A binder for this site on a bacterial DUF1016 domain-containing protein faced a mixed chemical problem. The site's strands offered greasy and aromatic side chains alongside polar backbone groups, and the surrounding loops and helices carried charges. Covering such a surface means burying hydrophobic atoms without leaving polar ones unpartnered.

The target sequence was: MCQITVLIFEPVLQNDNLLVNVVLQSKLAQETLKAPYNFDFLTMREDYDERDLEDELTKHITQLLLELSKGFSFCGRQVELVVSGTSYRIDMLFYHIRLKCYVVVELKTHAFQPEYVGKLNFYVTAVDKLLKQEEDNPAIGLLICKTKDETKVEWAFNGINKPLGVAAYEINSPPL

The starting nanobody was: EVQLVESGGGLVQAGGSLRLSCVASGIKSDPIASAWYRQPPGNERDWVATIRWLFLVFADSVKGRFTVSRDNAKNTLYLQMNSLEPEDTATYYCWDFYPAIWGQGTLVTVSS

Backbone model:
């Protein structure tokens, strides 16, 4: 009946097994987020902000895709979604061809804060409602911060069943 | 093996228009999503636009001036570029999300 034990990612699990599908996506997202991202291919001035980071990552999109791992494809930046007449813009949007889902990426140049989770969760929901096609799995949210505290992340995700993750990034190259 | 070949580039005056084509050859898998990129002289490749089904997203620098369409019967992706500016001068590449390959590029030069 259900062949989702671990290796089979639901050829026809249908949305009737949504909870199991969400758990599998969360495990894969967590495995993807186990290490800090290395953005040493960037050269940034010392006082860069989120716009600067997003701009530079996009200018070096091929190297960013290599760092994210195989399967990521870039859908766009500052992707506009309109919800109840209000426009929202996702920092960066990807599609993962093996996971068969969108990946919402939000960037912060500061340490993780628990309130960032609400915005990420909203964007993941918006992608699922407005962009996701029937053949796609639920979207994954990825928050990339300057630093993170494992306890704060764990507590912020308590009770959330969506596939969200937090990772840190590093830039070890000399500043401009 | 899938290959992407861009065409339609050339020299155009500022304010002019060009239509680029990207023809996919080889085994047609379900290439639902595709993108256009461009590489200005001496710079890295910049993302221009993505199309997936009816989902279209454009870089802010080209929004309102460029459009993207696809002819599935011909396995061809199009980029219509209007109101061209000298800053649009670049080699334009198409990208296919699956099997994740680039085309060889077509040069667009916009003169003032």
């Amino acid at each position: 009946m259900c062949q989702i034990t671990v290796l089979i990612f639901e050829p026809v699990l249908q949305n009737d097994n949504l909870l199991v599908n969400v758990v599998l996506q969360s495990k894969l997202a967590q495995e993807t987020l186990k290490a800090p991202y290395n953005f040493d291919f960037l050269t940034m001035r010392e006082d860069y902000d989120e716009r600067d980071l997003e701009d530079e990552l996009t200018k070096h999109i091929t190297q960013l895709l290599l760092e994210l791992s195989k399967g990521f494809s870039f859908c766009g930046r500052q992707v506009e979604l309109v919800v109840s007449g209000t426009s929202y813009r996702i920092d960066m949007l990807f599609y993962h061809i093996r996971l068969k889902c969108y990946v919402v990426v939000e960037l912060k140049t500061h340490a993780f804060q628990p309130e960032y989770v609400g915005k990420l969760n909203f964007y993941v929901t918006a992608v699922d409602k407005l962009l996701k096609q029937e053949e796609d799995n639920p979207a994954i949210g990825l928050l990339i911060c300057k630093t993170k505290d494992e306890t704060k992340v764990e507590w912020a995700f308590n009770g959330i069943n969506k596939p969200l993750g937090v990772a840190a990034y590093e830039i070890n190259s000399p500043p401009l | 093996e899938v290959q992407l070949v861009e065409s339609g580039g050339g020299l155009v005056q500022a304010g002019g228009s060009l239509r680029l084509s990207c023809v996919a050859s080889g085994i047609k898998s379900d290439p639902i999503a595709s993108a256009w990129y461009r590489q200005p002289p001496g710079n890295e490749r910049d993302w221009v636009a993505t199309i997936r089904w009816l989902f279209l997203v454009f870089a802010d620098s080209v929004k309102g001036r460029f459009t993207v369409s696809r002819d599935n019967a011909k396995n061809t992706l199009y980029l219509q570029m209007n109101s061209l500016e000298p800053e649009d001068t670049a080699t334009y590449y198409c990208w296919d999300f699956y099997p994740a390959i680039w085309g060889q590029g077509t040069l667009v030069t916009v003169s003032s």

All structures and binding effects described here were inferred by computation, not observed in experiments. Residues are numbered sequentially along each chain, not by an antibody scheme. Each mutant was made from the template, meaning the best design so far.

## Mutant 1: F97I

This swap put isoleucine in place of the binder's Phe97, a CDR3 residue that lay against the target's Ser73, Cys75 and Tyr95. In simulations of the complex, the mutant was predicted to bind far less favorably than the template. No reliable binding arrangement emerged, but a branched aliphatic chain probably could not replace the ring's broad, flat surface.

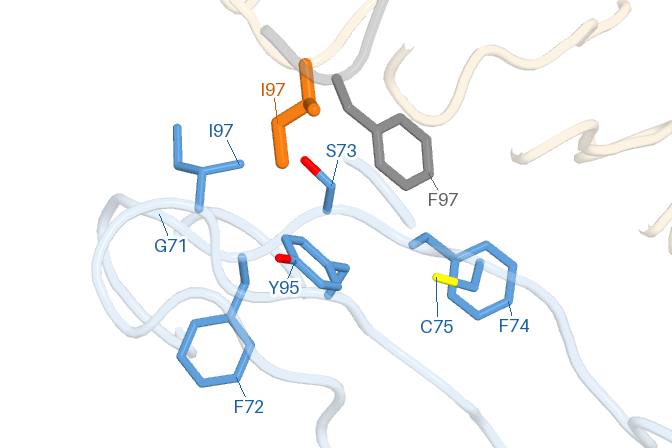
F97I laid onto the template's pose, with the old side chain gray, the new one orange and target residues, including Ser73, Cys75 and Tyr95, blue. Dashes in these pictures mark polar contacts in a single prediction; only those that persist from model to model count as bonds in the text.

## Mutant 2: F97Y

F97Y added a hydroxyl to the same binder ring, beside target Ser73, Cys75 and Tyr95. It was predicted to make a much looser binder than the template. Its contacts were uncertain, though the hydroxyl may have lacked either room or a hydrogen-bond partner.

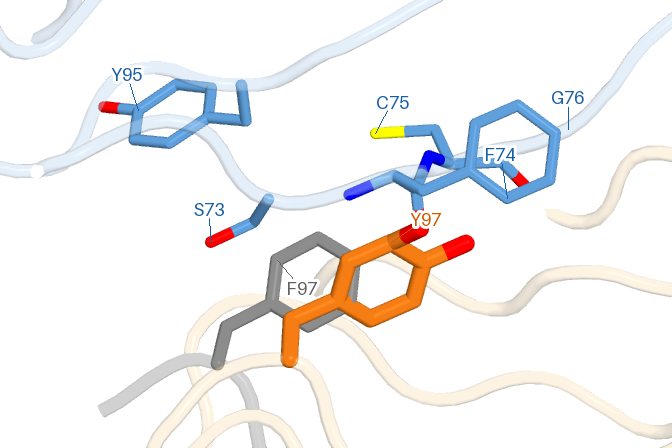
F97Y beside target Ser73, Cys75 and Tyr95.

## Mutant 3: F97N

Asparagine, a small amide, replaced the binder ring that touched target Ser73, Cys75 and Tyr95. Computed affinity declined steeply. The complex could not be modelled with confidence; plausibly, the amide filled less space and was costlier to remove from water.

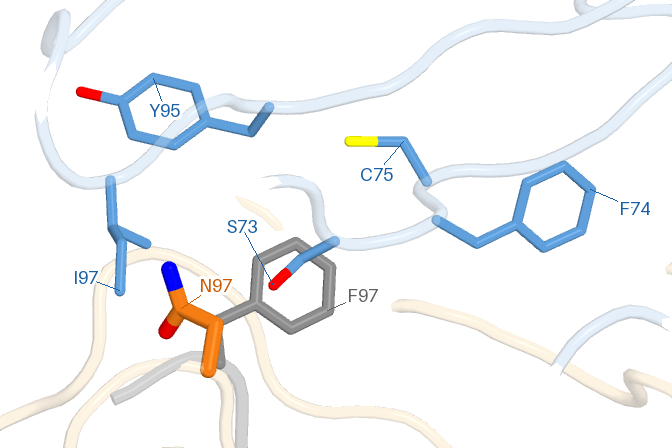
F97N overlaid on the template's pose near target Ser73, Cys75 and Tyr95.

## Mutant 4: F55I

In CDR2, the binder's Phe55 rested on the target's Val79, Leu93 and Leu131, and was swapped for isoleucine. The modelled mutant bound much less favorably than the template. Its placement was unresolved, but hydrophobicity alone seemed insufficient here, perhaps because isoleucine lacked the ring's reach.

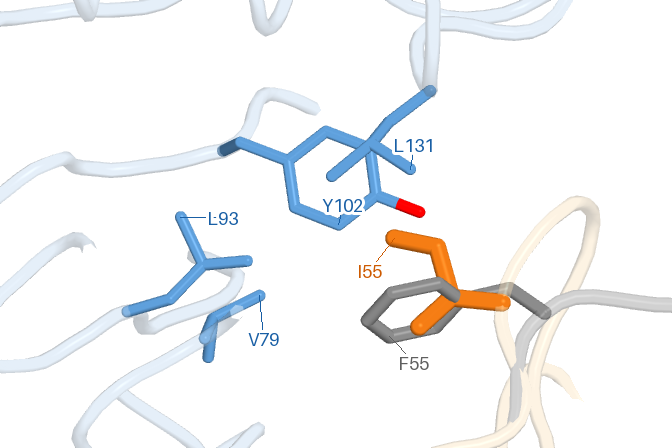
F55I overlaid on the template's pose near target Val79, Leu93 and Leu131.

## Mutant 5: R52S

Serine replaced the binder's Arg52 in CDR2, which leaned on target Tyr95, hydrogen-bonded to Tyr102 and formed a salt bridge with Asp136. The swap was expected to loosen binding greatly. No dependable structure resulted, but a short, neutral side chain presumably could neither reach those tyrosines nor balance the aspartate's charge.

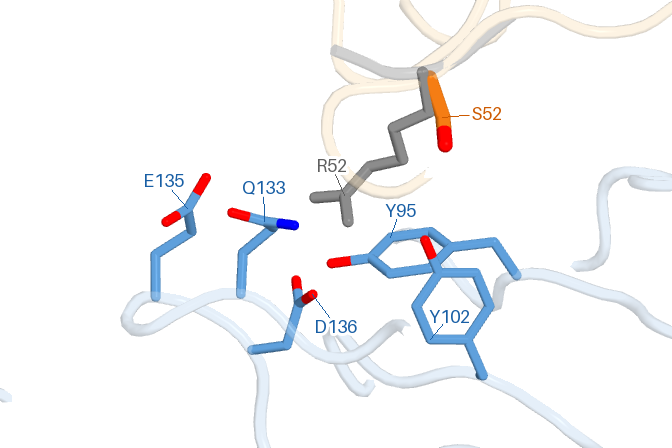
R52S overlaid on the template's pose near target Tyr95, Tyr102 and Asp136.

## Mutant 6: T50W

The binder's Thr50, in CDR2, touched target Cys75 and hydrogen-bonded to its backbone. With tryptophan there, predicted affinity fell sharply. The binding geometry was unclear. A position so close to the target's strand probably had no space for an indole, and the threonine hydroxyl was gone too.

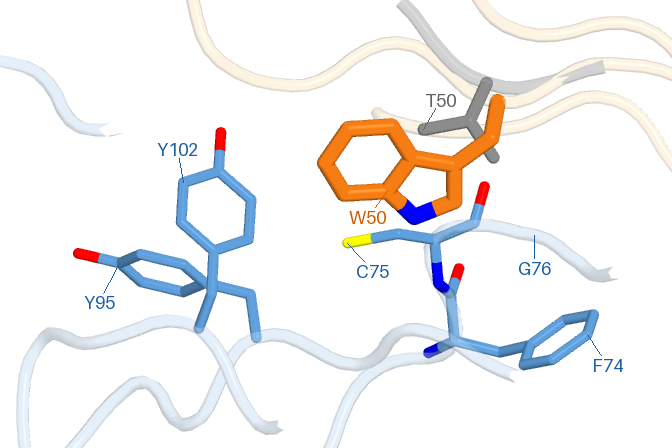
T50W overlaid on the template's pose near target Phe74, Cys75 and Gly76.

## Mutant 7: F97S

Serine took the place of binder Phe97, which covered target Ser73, Cys75 and Tyr95. In the simulations, predicted binding was far less favorable than for the template, still the starting design. No trustworthy pose was found, but removing the ring likely left that patch poorly covered.

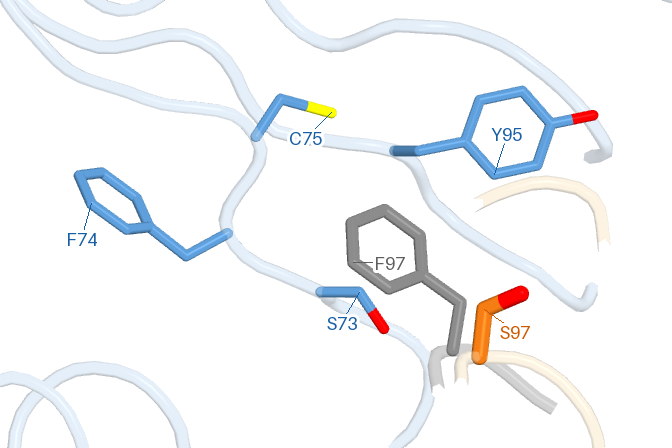
F97S overlaid on the template's pose near target Ser73, Cys75 and Tyr95.

## Mutant 8: V57D

Aspartate replaced the binder's Val57, a CDR2 residue in contact with target Val79. The prediction was a much looser binder. Its contacts could not be assigned, though pressing a charge against a nonpolar side chain would be expected to cost hydration with little in return.

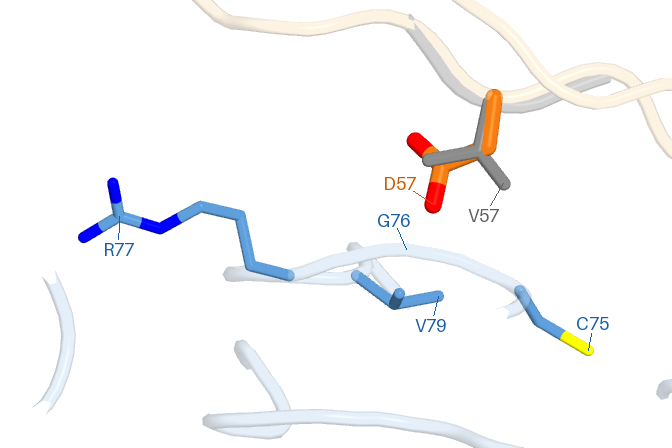
V57D overlaid on the template's pose near target Arg77 and Val79.

## Mutant 9: I32Y

The binder's Ile32, in CDR1, had no consistent contact with the target and was swapped for tyrosine. Computed affinity improved, and this mutant became the template. Tyr32 made no persistent contact either, so its contacts did not explain the gain. An effect on the shape of the binder's loops was one possibility.

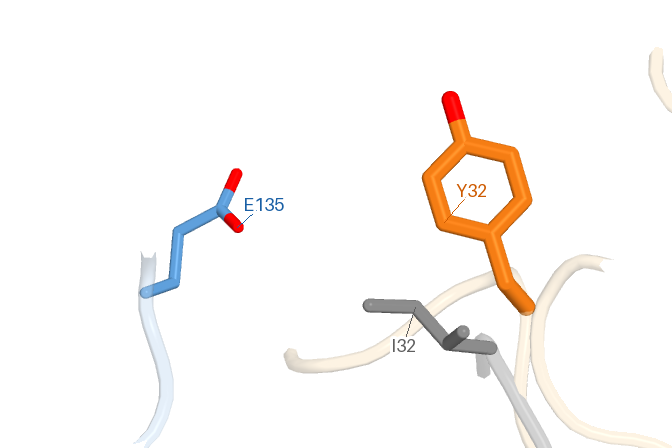
I32Y shown with target Glu135.

## Mutant 10: V57F

On the template carrying I32Y, phenylalanine replaced binder Val57, the neighbor of target Val79. The modelled mutant bound less favorably and was dropped. Its new ring reached target Cys75 and Leu93, while binder Phe55 lost a contact with Cys75 that it made in this template. The two rings may have competed for the same surface.

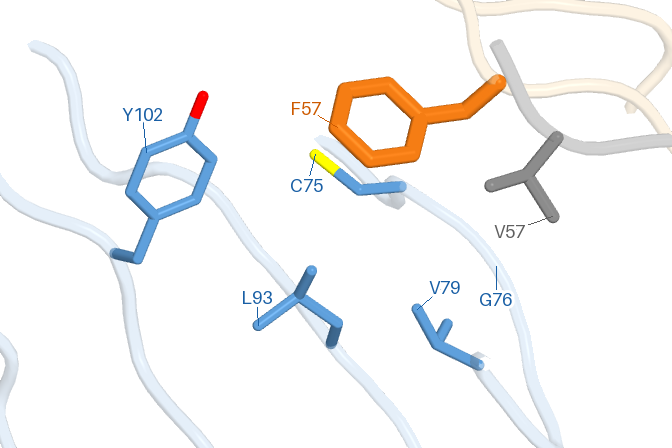
V57F beside target Cys75, Val79 and Leu93.

## Mutant 11: F97W

Tryptophan replaced binder Phe97 over target Ser73, Cys75 and Tyr95. This was predicted to loosen binding severely, and the mutant had no well-defined placement. With smaller, more polar and larger replacements all disfavored, the spot appeared closely matched to phenylalanine.

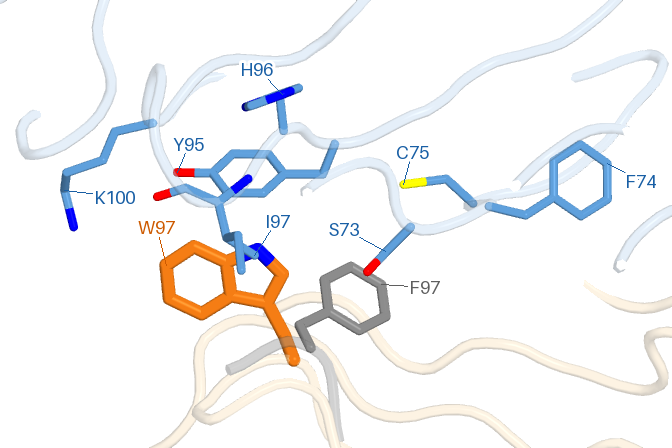
F97W overlaid on the template's pose near target Ser73, Cys75 and Tyr95.

## Mutant 12: F55I with Tyr32

F55I was made again, now in a template whose Phe55 touched target Cys75 as well as Val79, Leu93 and Leu131. Predicted affinity dropped heavily, again without a reliable complex. The binder's Tyr32 apparently did not ease the need for a ring at position 55.

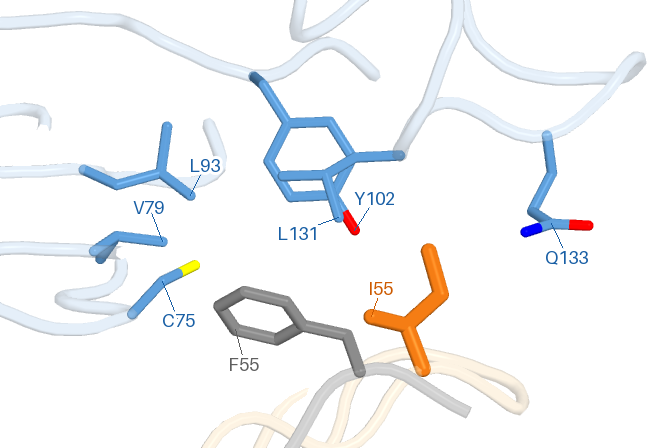
F55I beside target Cys75, Val79, Leu93 and Leu131.

## Mutant 13: R52M

Methionine, long but uncharged, replaced binder Arg52, the partner of target Tyr95, Tyr102 and Asp136. In simulations, the mutant was predicted to bind far less favorably than the template. Although its contacts were uncertain, this result and R52S together suggested that arginine's charge and hydrogen bonding mattered beyond its length.

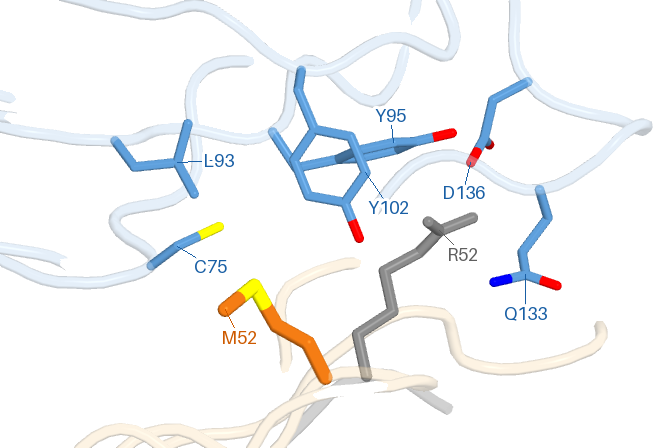
R52M beside target Tyr95, Tyr102 and Asp136.

## Mutant 14: V57K

Lysine replaced binder Val57 next to target Val79. The swap was expected to give a far looser binder, and no convincing pose emerged. Both charges had now fared worse than valine, as had a bulky ring to a lesser degree, which pointed to a preference for a compact nonpolar residue.

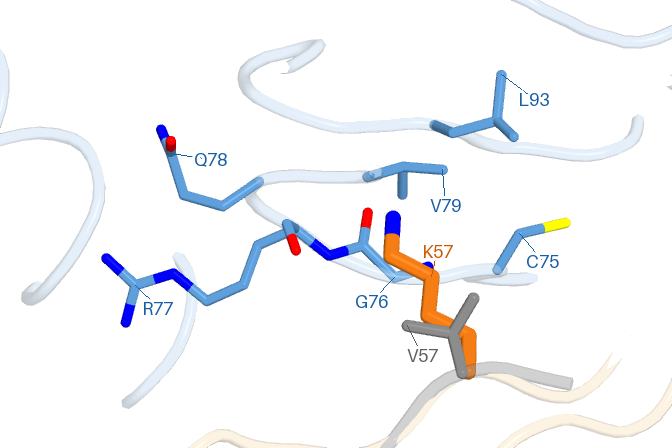
V57K overlaid on the template's pose near target Arg77, Val79 and Leu93.

## Mutant 15: A100D

The binder's Ala100, in CDR3, only grazed target Ile97 and was swapped for aspartate. Computed affinity declined greatly. The structure was too uncertain to interpret, but the carboxylate may have been stranded beside a hydrophobic residue without a suitable partner.

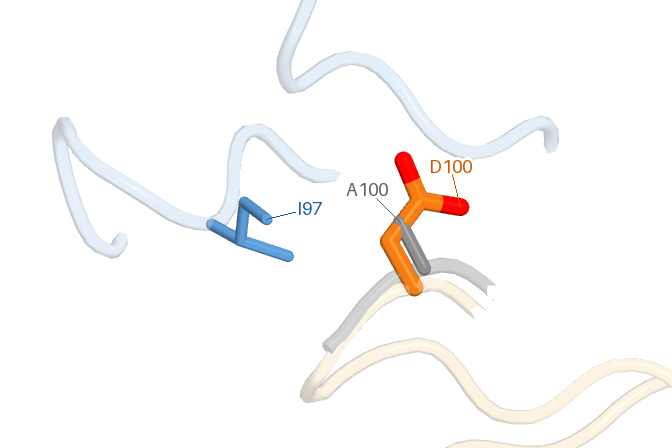
A100D overlaid on the template's pose near target Ile97.

## Mutant 16: A100Q

Glutamine replaced the same binder alanine at the edge of target Ile97. The mutant was predicted to bind more favorably and became the template, carrying I32Y and A100Q. Gln100 hydrogen-bonded to the backbone of target Gly71 and Phe72 and to Ser73, and lay against Gly71 and Ile97. Glutamine is longer than aspartate, neutral, and able to donate hydrogen bonds as well as accept them, which probably let it pair with groups that neither alanine nor aspartate could satisfy.

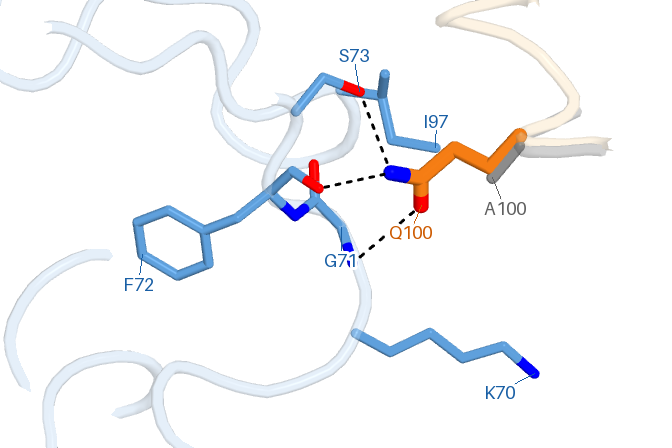
A100Q beside target Gly71, Phe72, Ser73 and Ile97.

## Mutant 17: F55Y

This swap added a hydroxyl to binder Phe55, which contacted target Cys75, Val79, Leu93 and Leu131. It was predicted to make a tighter binder and was kept. Tyr55 stayed against Cys75, Leu93 and Leu131, though not Val79, and hydrogen-bonded to the Cys75 backbone, while binder Thr50 lost its own bond to that backbone. The gain may have come from anchoring the ring with a polar contact while preserving most of its packing.

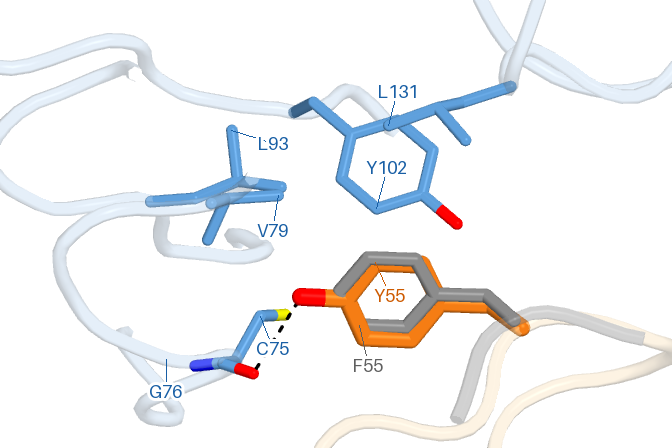
F55Y beside target Cys75, Val79, Leu93 and Leu131.

## The final design

The best design combined I32Y, A100Q and F55Y, and was predicted to bind far better than the starting nanobody. Its sequence was: EVQLVESGGGLVQAGGSLRLSCVASGIKSDPYASAWYRQPPGNERDWVATIRWLYLVFADSVKGRFTVSRDNAKNTLYLQMNSLEPEDTATYYCWDFYPQIWGQGTLVTVSS

Its interface was modelled with confidence. From the binder's framework, Tyr37 met target Ile61, Glu44 hydrogen-bonded to target His60, and Trp47 covered target Phe74, Cys75 and Gly76. In the binder's loops, Thr50 now bonded to the backbone of target Phe74 and Trp95 to target Ser73, while Trp53 touched target Gln133 and Tyr98 touched target Ile97.

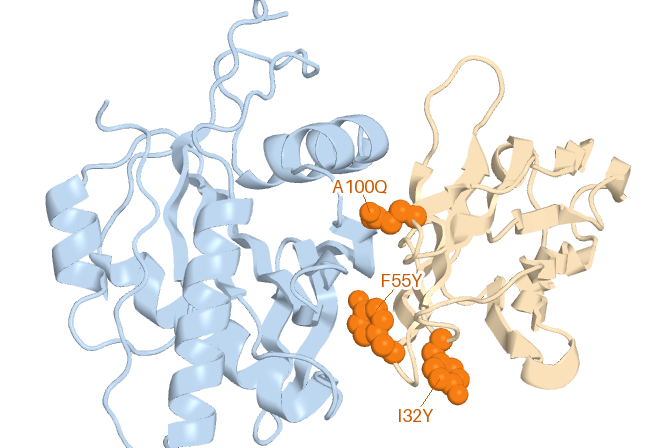
The final complex, with the target pale blue, the binder pale orange and side chains that differ from the start as orange spheres.

## What the target wanted

The predictions favored closely fitted rings combined with hydrogen bonds to the target's backbone from Gly71 to Cys75. On the binder, that meant phenylalanine at 97 over target Ser73, Cys75 and Tyr95, tyrosine at 55 between target Cys75 and the nearby leucines, and glutamine at 100 reaching target Gly71 through Ser73. They also favored arginine at binder position 52 opposite target Asp136, a small threonine at 50 and a compact valine at 57. Tyrosine at 32 helped for reasons that remained unclear, and the framework contacts were never varied.

The swaps to avoid, by these predictions, were those that removed the ring at 55 or the charge at 52, added bulk at 50 or 57, or placed either charge at 57 or aspartate at 100. Every replacement tried at 97 was strongly disfavored, including the same phenylalanine-to-tyrosine swap that helped at 55, where the hydroxyl found a backbone partner.